A Nanobody Against a DUF465 Domain-Containing Protein

A glutamate sits amid leucines and methionines on the helical surface of a DUF465 domain-containing protein from Betaproteobacteria, placing a negative charge in partly oily surroundings. This protein is the target, and the binder is a nanobody. All structures and binding effects here are predictions from modelled interfaces, not measurements.

Target sequence: MSNKSHLFPEYRELINELKASDSDFLEIFKQHDELDQQIRNMEHGTERGAHIEIENMKKEKLLLKDALYASLRKASAN

Starting nanobody: DVQLVESGGGLVQPGGSLRLSCAASESIPPHYRMAWYRQGPGEQRELVAVILGKTIPVYADSVKGRFTISRDNAKNMVYLLMSNLRPEDTAVYYCNRRYFGPWGQGTQVTVSS

This is the structural model for those sequences.
Amino acid sequence: MSNKSHLFPEYRELINELKASDSDFLEIFKQHDELDQQIRNMEHGTERGAHIEIENMKKEKLLLKDALYASLRKASAN
Amino acid sequence: DVQLVESGGGLVQPGGSLRLSCAASESIPPHYRMAWYRQGPGEQRELVAVILGKTIPVYADSVKGRFTISRDNAKNMVYLLMSNLRPEDTAVYYCNRRYFGPWGQGTQVTVSS
């Protein structure tokens, strides 16, 4: 089910299609969402985390976002 | 609680290759995230590579095209194949299934001519 994520709003329809048809895409998308929630919880003060740990999590989130974008670019070139 | 042990490090010349291994004490579900990190002398620990699901790799820009992460679920192993090694790859390498500690002892990789 789509959430209120603003990730690539220009690709919203394609994202929904790939989440249903491409299990690798779905897994990366889920990991990105889970990581985003964990970062928010740590920055909001719900969970404690060292600054360096949060920075590493943000770097991973960016790498996941880049992987999703690459999949979207490839799929949209059809 | 799953324990992870890193191995396979050593001294290599620039341009060389090594394969690092991460042995898990018990089976890790094949969709669980596993990652390699490294910490160089005087540096902060940094993400190197992640494997998601069975075979989905994600790499830091500094190692793309040179490193390959893989997993063998039958052997409870995760690997990092490093090729075309450079002096800046010198670090202690750690595997971890979480975003932070606890960290194991790691395995030292030294790239020096």
């Amino acid at each position: 089910m789509s959430n209120k994520s603003h990730l690539f709003p220009e690709y919203r329809e394609l994202i929904n299609e790939l989440k249903a048809s491409d299990s690798d895409f779905l897994e990366i998308f889920k990991q990105h969402d889970e990581l985003d929630q964990q970062i928010r919880n740590m920055e909001h003060g719900t969970e404690r985390g060292a600054h360096i740990e949060i920075e590493n999590m943000k770097k991973e989130k960016l790498l996941l976002k880049d992987a999703l974008y690459a999949s979207l670019r490839k799929a949209s070139a059809n | 609680d799953v324990q992870l042990v890193e191995s396979g490090g050593g001294l290599v010349q620039p341009g060389g290759s090594l394969r690092l291994s991460c042995a898990a004490s018990e089976s890790i579900p094949p969709h669980y995230r596993m990652a390699w990190y490294r910490q160089g002398p005087g540096e902060q620990r940094e993400l190197v590579a992640v494997i998601l699901g069975k075979t989905i790799p994600v790499y830091a820009d500094s190692v793309k095209g040179r490193f390959t992460i893989s997993r063998d679920n039958a052997k409870n192993m995760v690997y990092l194949l490093m090729s075309n090694l450079r002096p800046e790859d010198t670090a202690v390498y750690y595997c971890n299934r979480r975003y932070f500690g606890p960290w194991g002892q790691g395995t030292q990789v030294t790239v020096s001519s």

Numbering runs sequentially along each chain, without an antibody scheme. The glutamate is target Glu60, which forms a salt bridge with Arg33 in the nanobody's first binding loop, CDR1. CDR2 lays hydrophobic side chains against the helices, while CDR3 supplies Tyr99 and Phe100. Every mutation is in the nanobody, and each mutant is built on and compared with the baseline, the best design so far.

The thing to know about p.Arg33Lys/p.Val58Trp is that it is predicted to weaken binding greatly. Lysine keeps the charge facing target Glu60 but lacks arginine's forked tip, and tryptophan adds bulk where CDR2's Val58 meets target Leu63 and Leu64. No reliable pose emerges, and either mutation could be responsible.

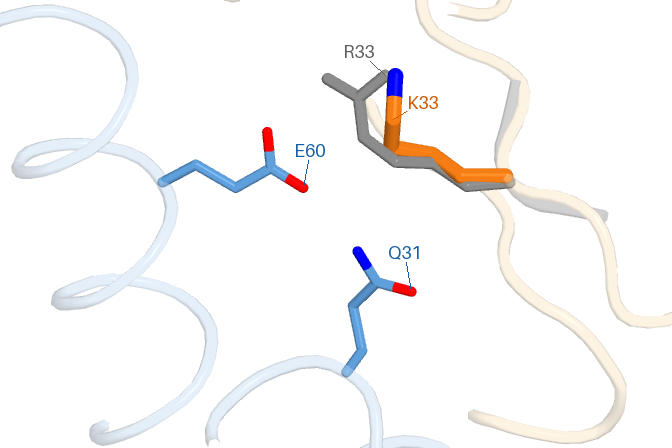
p.Arg33Lys overlaid on the baseline pose near target Gln31 and Glu60, with the old side chain gray, the new orange and target residues blue. Dashes in these pictures mark polar contacts in a single prediction; some don't hold up in repeat predictions, and the text doesn't count them.

Put simply, p.Gly53Phe makes the nanobody stick less tightly in the model. This CDR2 glycine only grazes target Glu27, and the mutant's placement is uncertain. The loop may need glycine's flexibility or lack room for a ring.

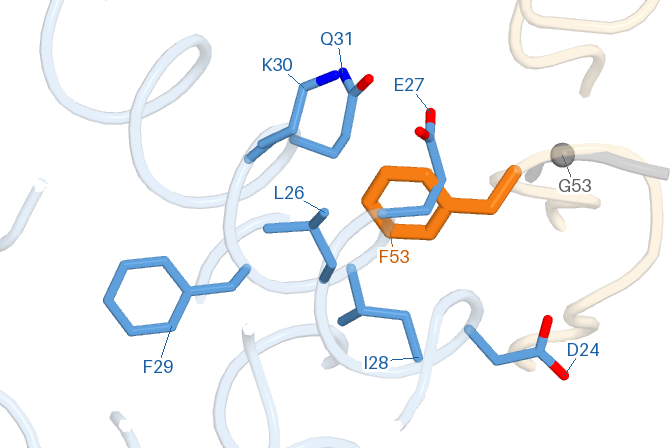
p.Gly53Phe overlaid on the baseline pose near target Asp24, Glu27, Ile28 and Gln31.

Against the baseline, p.Tyr59Val/p.Tyr99Arg likely ties on predicted binding. Arginine retains Tyr99's hydrogen bond to target Gln31 and its packing on Leu35, Met57 and Glu60, loses Gln38, and adds a salt bridge to Glu60. CDR2 position 59 skims target Leu63 both before and after. The individual effects are unresolved, and neither mutation is kept.

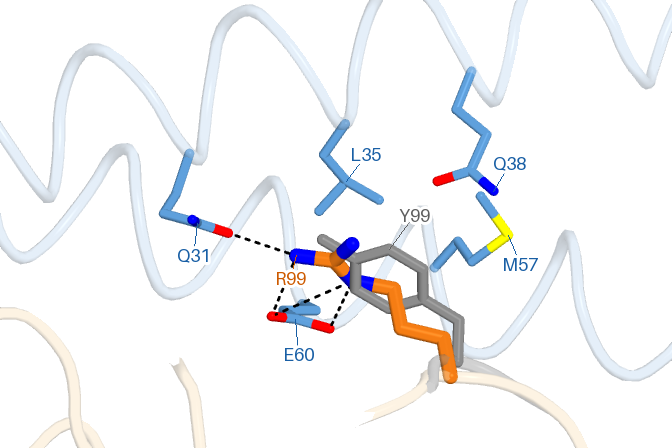
p.Tyr99Arg with target Gln31, Leu35, Gln38, Met57 and Glu60.

With p.Arg33Ser/p.Phe100Tyr, the computed interaction is far weaker. Serine cannot make the salt bridge to target Glu60, and tyrosine adds a hydroxyl to the ring that rests on target Met42 and Glu53. The lost charge is a plausible cause, though the pose is too uncertain to tell.

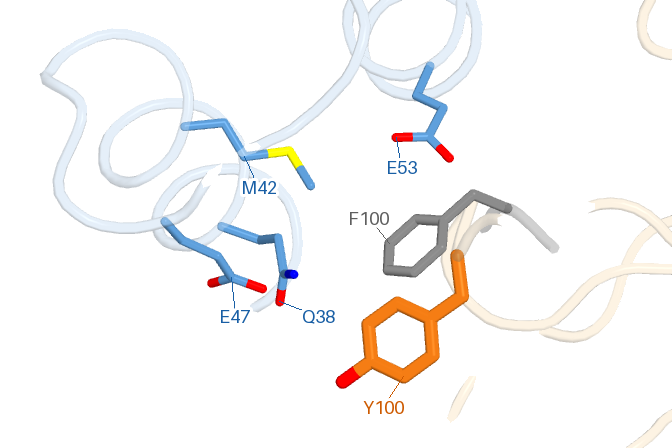
p.Phe100Tyr with target Gln38, Met42, Glu47 and Glu53.

The mutant p.Ile56Leu/p.Tyr59Gly is expected to hold less tightly. Leucine shifts the branch of a CDR2 side chain lying against target Asp24, Glu27 and Ile28, while glycine removes a ring that may support the loop. The model settles on no clear arrangement.

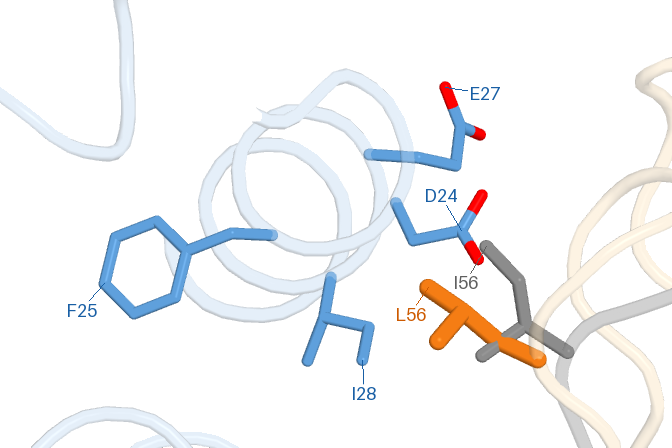
p.Ile56Leu overlaid on the baseline pose near target Asp24, Glu27 and Ile28.

Against the baseline, p.Arg33His likely loses by a wide margin in predicted binding. Histidine is shorter than arginine and mostly neutral, so it is a poor partner for target Glu60. No dependable pose remains, and this single mutation suggests that the salt bridge anchors the complex.

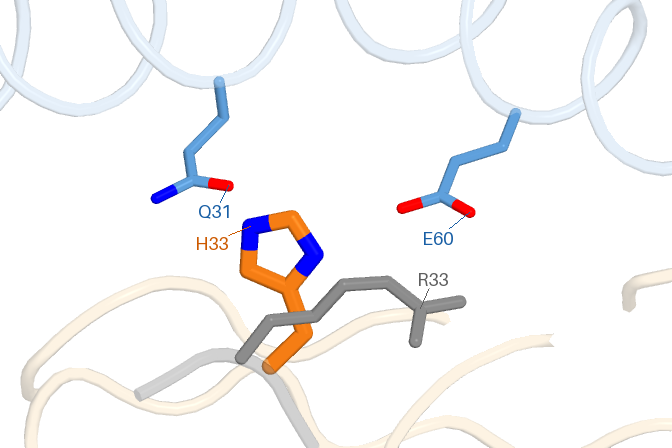
p.Arg33His with target Gln31 and Glu60.

The thing to know about p.Gly53Arg/p.Ile56Asn is that it sharply weakens the modelled interaction. Arginine might seem suited to nearby target Glu27, but it replaces a flexible glycine, and asparagine makes the contact with target Ile28 polar. Without a trustworthy pose, both explanations remain conjecture.

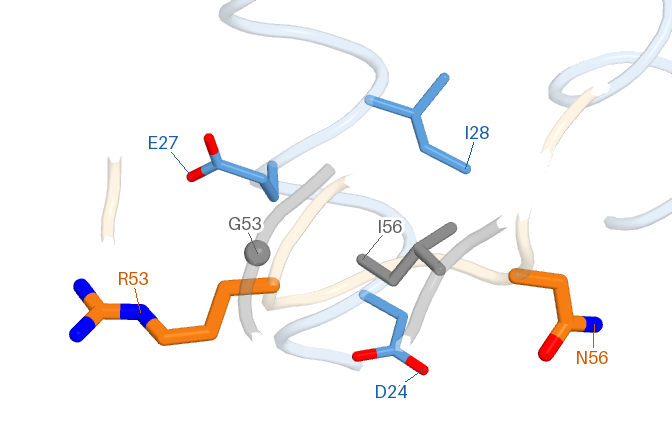
p.Gly53Arg/p.Ile56Asn overlaid on the baseline pose near target Asp24, Glu27 and Ile28.

Put simply, p.Tyr59Trp/p.Tyr99Lys makes the predicted grip much looser. Tryptophan enlarges a residue at the fringe, by target Leu63. Lysine offers charge to target Glu60 but may not reproduce tyrosine's packing and hydrogen bond to Gln31. The docking is uncertain, so the cause is too.

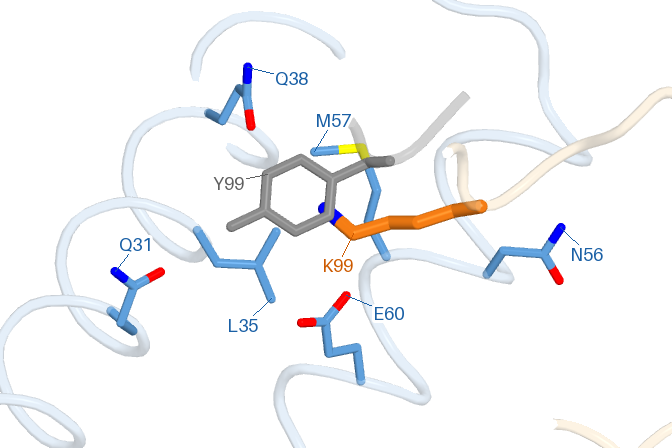
p.Tyr99Lys with target Gln31, Leu35, Gln38, Met57 and Glu60.

On computed binding, p.Tyr99Leu falls behind the baseline. Leucine could suit target Leu35 and Met57, but its side chain cannot hydrogen-bond to Gln31. Although no firm pose results, the position appears to need more than a hydrophobic surface.

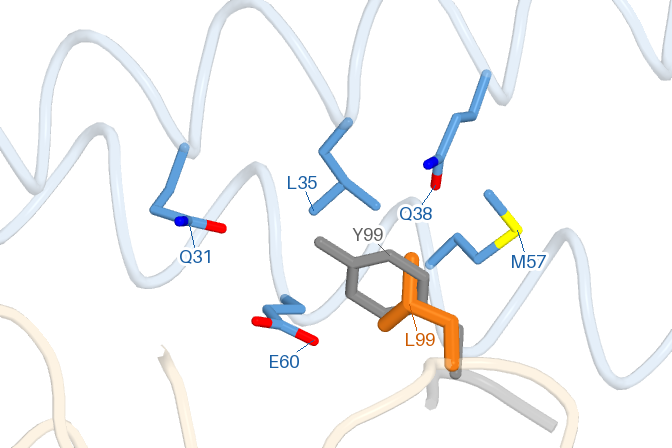
p.Tyr99Leu with target Gln31, Leu35, Met57 and Glu60.

For p.Arg33Tyr/p.Tyr59Gly, the prediction is a weaker interaction. Tyrosine can donate a hydrogen bond but cannot balance the charge of target Glu60, and glycine strips away the ring beside target Leu63. The complex is too poorly defined to separate these effects.

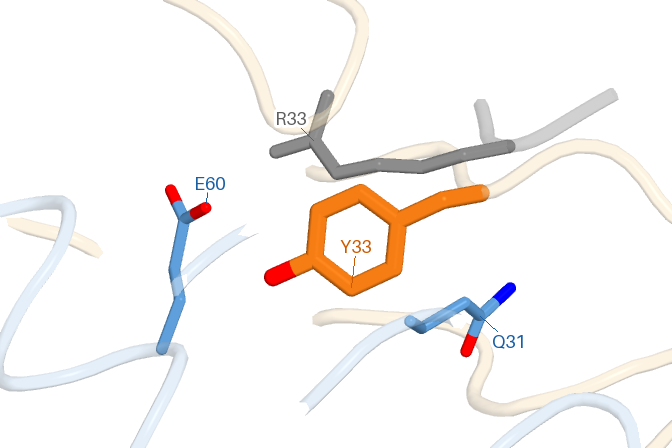
p.Arg33Tyr with target Gln31 and Glu60.

The mutant p.Arg33Phe/p.Ile56Leu is modelled to stick far less tightly. Phenylalanine offers target Glu60 neither charge nor a hydrogen bond, and leucine reshapes the contact with target Ile28. No convincing pose is found, as with the earlier replacements of Arg33.

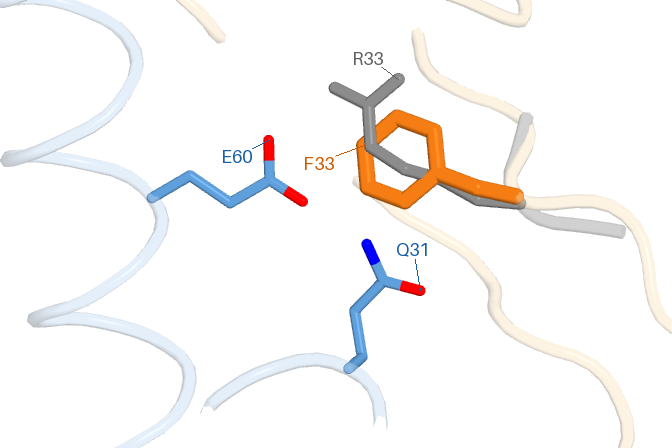
p.Arg33Phe overlaid on the baseline pose near target Gln31 and Glu60.

Against the baseline, p.Val58Leu/p.Phe100Leu likely wins on predicted binding. Leu58 still lies against target Leu63 and Leu64, and Leu100 against target Met42 and Glu53. The unchanged partners do not explain the gain, though a longer side chain at 58 or a more pliable one at 100 may fit better. Both mutations enter the baseline, with neither credited alone.

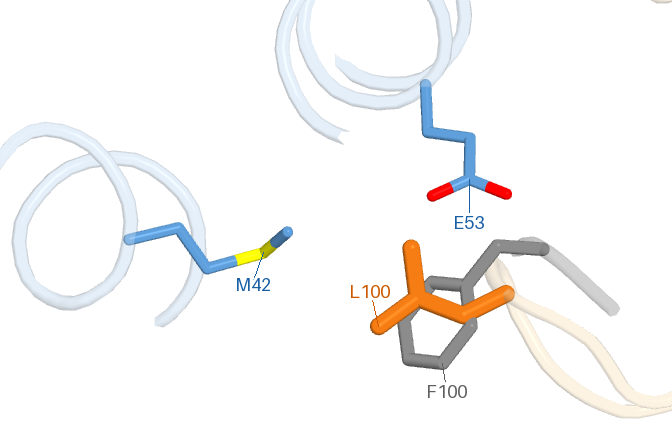
p.Phe100Leu with target Met42 and Glu53.

The thing to know about p.Arg33Val/p.Gly101Asp is that it is expected to weaken binding severely. Valine removes the salt bridge to target Glu60, while aspartate brings negative charge to a CDR3 position that brushes target Glu53. Lost attraction and new repulsion may both contribute, but the nanobody cannot be placed reliably.

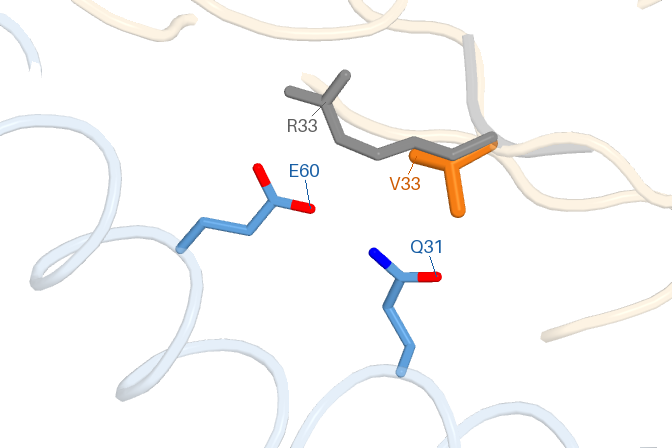
p.Arg33Val overlaid on the baseline pose near target Gln31 and Glu60.

Put simply, p.Val50His/p.Gly53Ser gives a much weaker hold in the model. Yet in CDR2, histidine keeps valine's packing on target Glu60, hydrogen-bonds to it and reaches Leu64, while serine hydrogen-bonds to target Glu27. Nanobody Leu52 also gains contact with Glu27, although Tyr99 loses target Gln38. These contacts do not explain so large a loss; burying polar groups or constraining the loop may cost more than the new bonds repay.

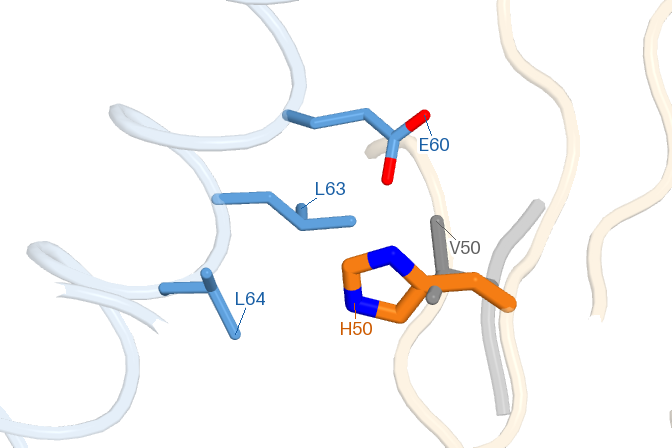
p.Val50His with target Glu60, Leu63 and Leu64.

On predicted binding, p.Tyr99Arg beats the baseline. Arginine preserves the hydrogen bond to target Gln31 and the packing on Leu35 and Met57, gives up Gln38, and both lies against Glu60 and forms a salt bridge with it. Contact with target Glu27 passes from nanobody Ile56 to Leu52. The added charge pairing probably explains the gain, and the mutation is kept. Its earlier tie may reflect the accompanying p.Tyr59Val or the absence of Leu58 and Leu100.

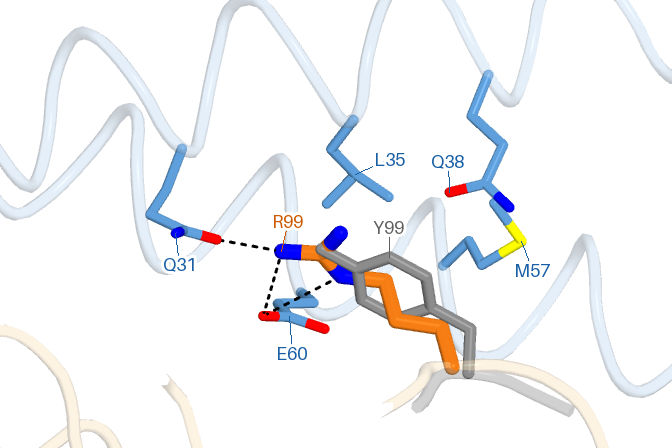
p.Tyr99Arg with target Gln31, Leu35, Gln38, Met57 and Glu60.

With p.Ile56Leu/p.Tyr59Thr, the computed interaction weakens. Leu56 keeps target Ile28 but loses Asp24, and nanobody Leu52 loses target Glu27, while Thr59 grazes target Leu63 as tyrosine does. Looser packing along CDR2 is a reasonable inference, though neither mutation is isolated.

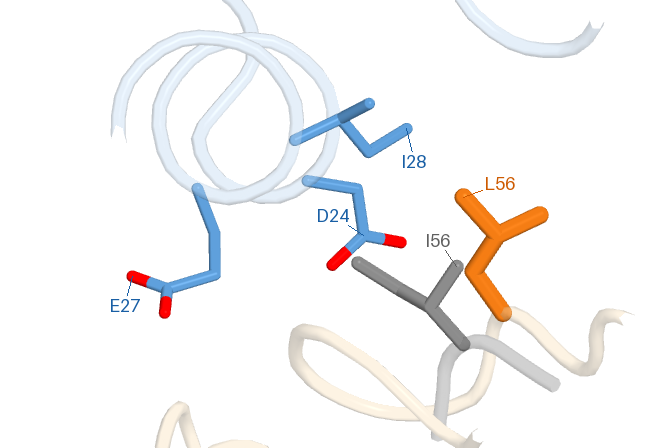
p.Ile56Leu with target Asp24, Glu27 and Ile28.

The best design overall is p.Val58Leu/p.Tyr99Arg/p.Phe100Leu. It is predicted to bind far better than the starting nanobody, with moderate confidence in its interface.

Final nanobody: DVQLVESGGGLVQPGGSLRLSCAASESIPPHYRMAWYRQGPGEQRELVAVILGKTIPLYADSVKGRFTISRDNAKNMVYLLMSNLRPEDTAVYYCNRRRLGPWGQGTQVTVSS

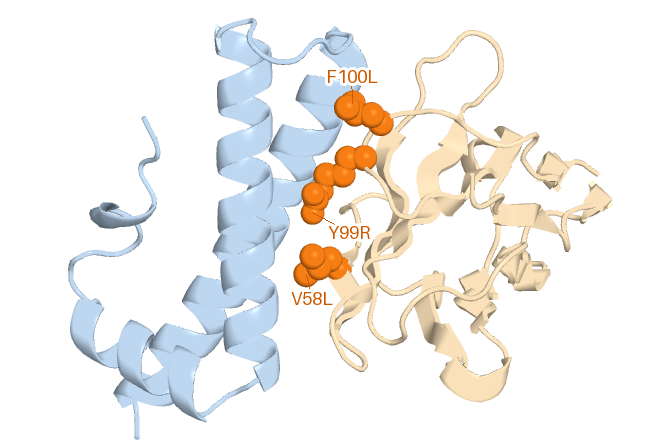
The final complex, with the target pale blue, the nanobody pale orange and the mutated side chains as orange spheres.

The predictions favor a binder that meets target Glu60 with arginines at 33 and 99, the latter also hydrogen-bonding to target Gln31 and lying along Leu35 and Met57. Around them they favor aliphatic side chains: Val50 against target Glu60, Leu52 and Ile56 against target Ile28, Leu58 against target Leu63 and Leu64, and Leu100 against target Met42 and Glu53. Framework Tyr37, Gln44, Arg45 and Leu47, never varied, extend the interface over target Ile52 and Asn56.

The models argue against replacing Arg33 or Gly53, and against a purely hydrophobic leucine at 99. Changing Ile56, placing tryptophan at 58 or 59, histidine at 50 or lysine at 99, and bringing an acid near target Glu53 also look unfavorable, although that evidence comes only from paired mutations.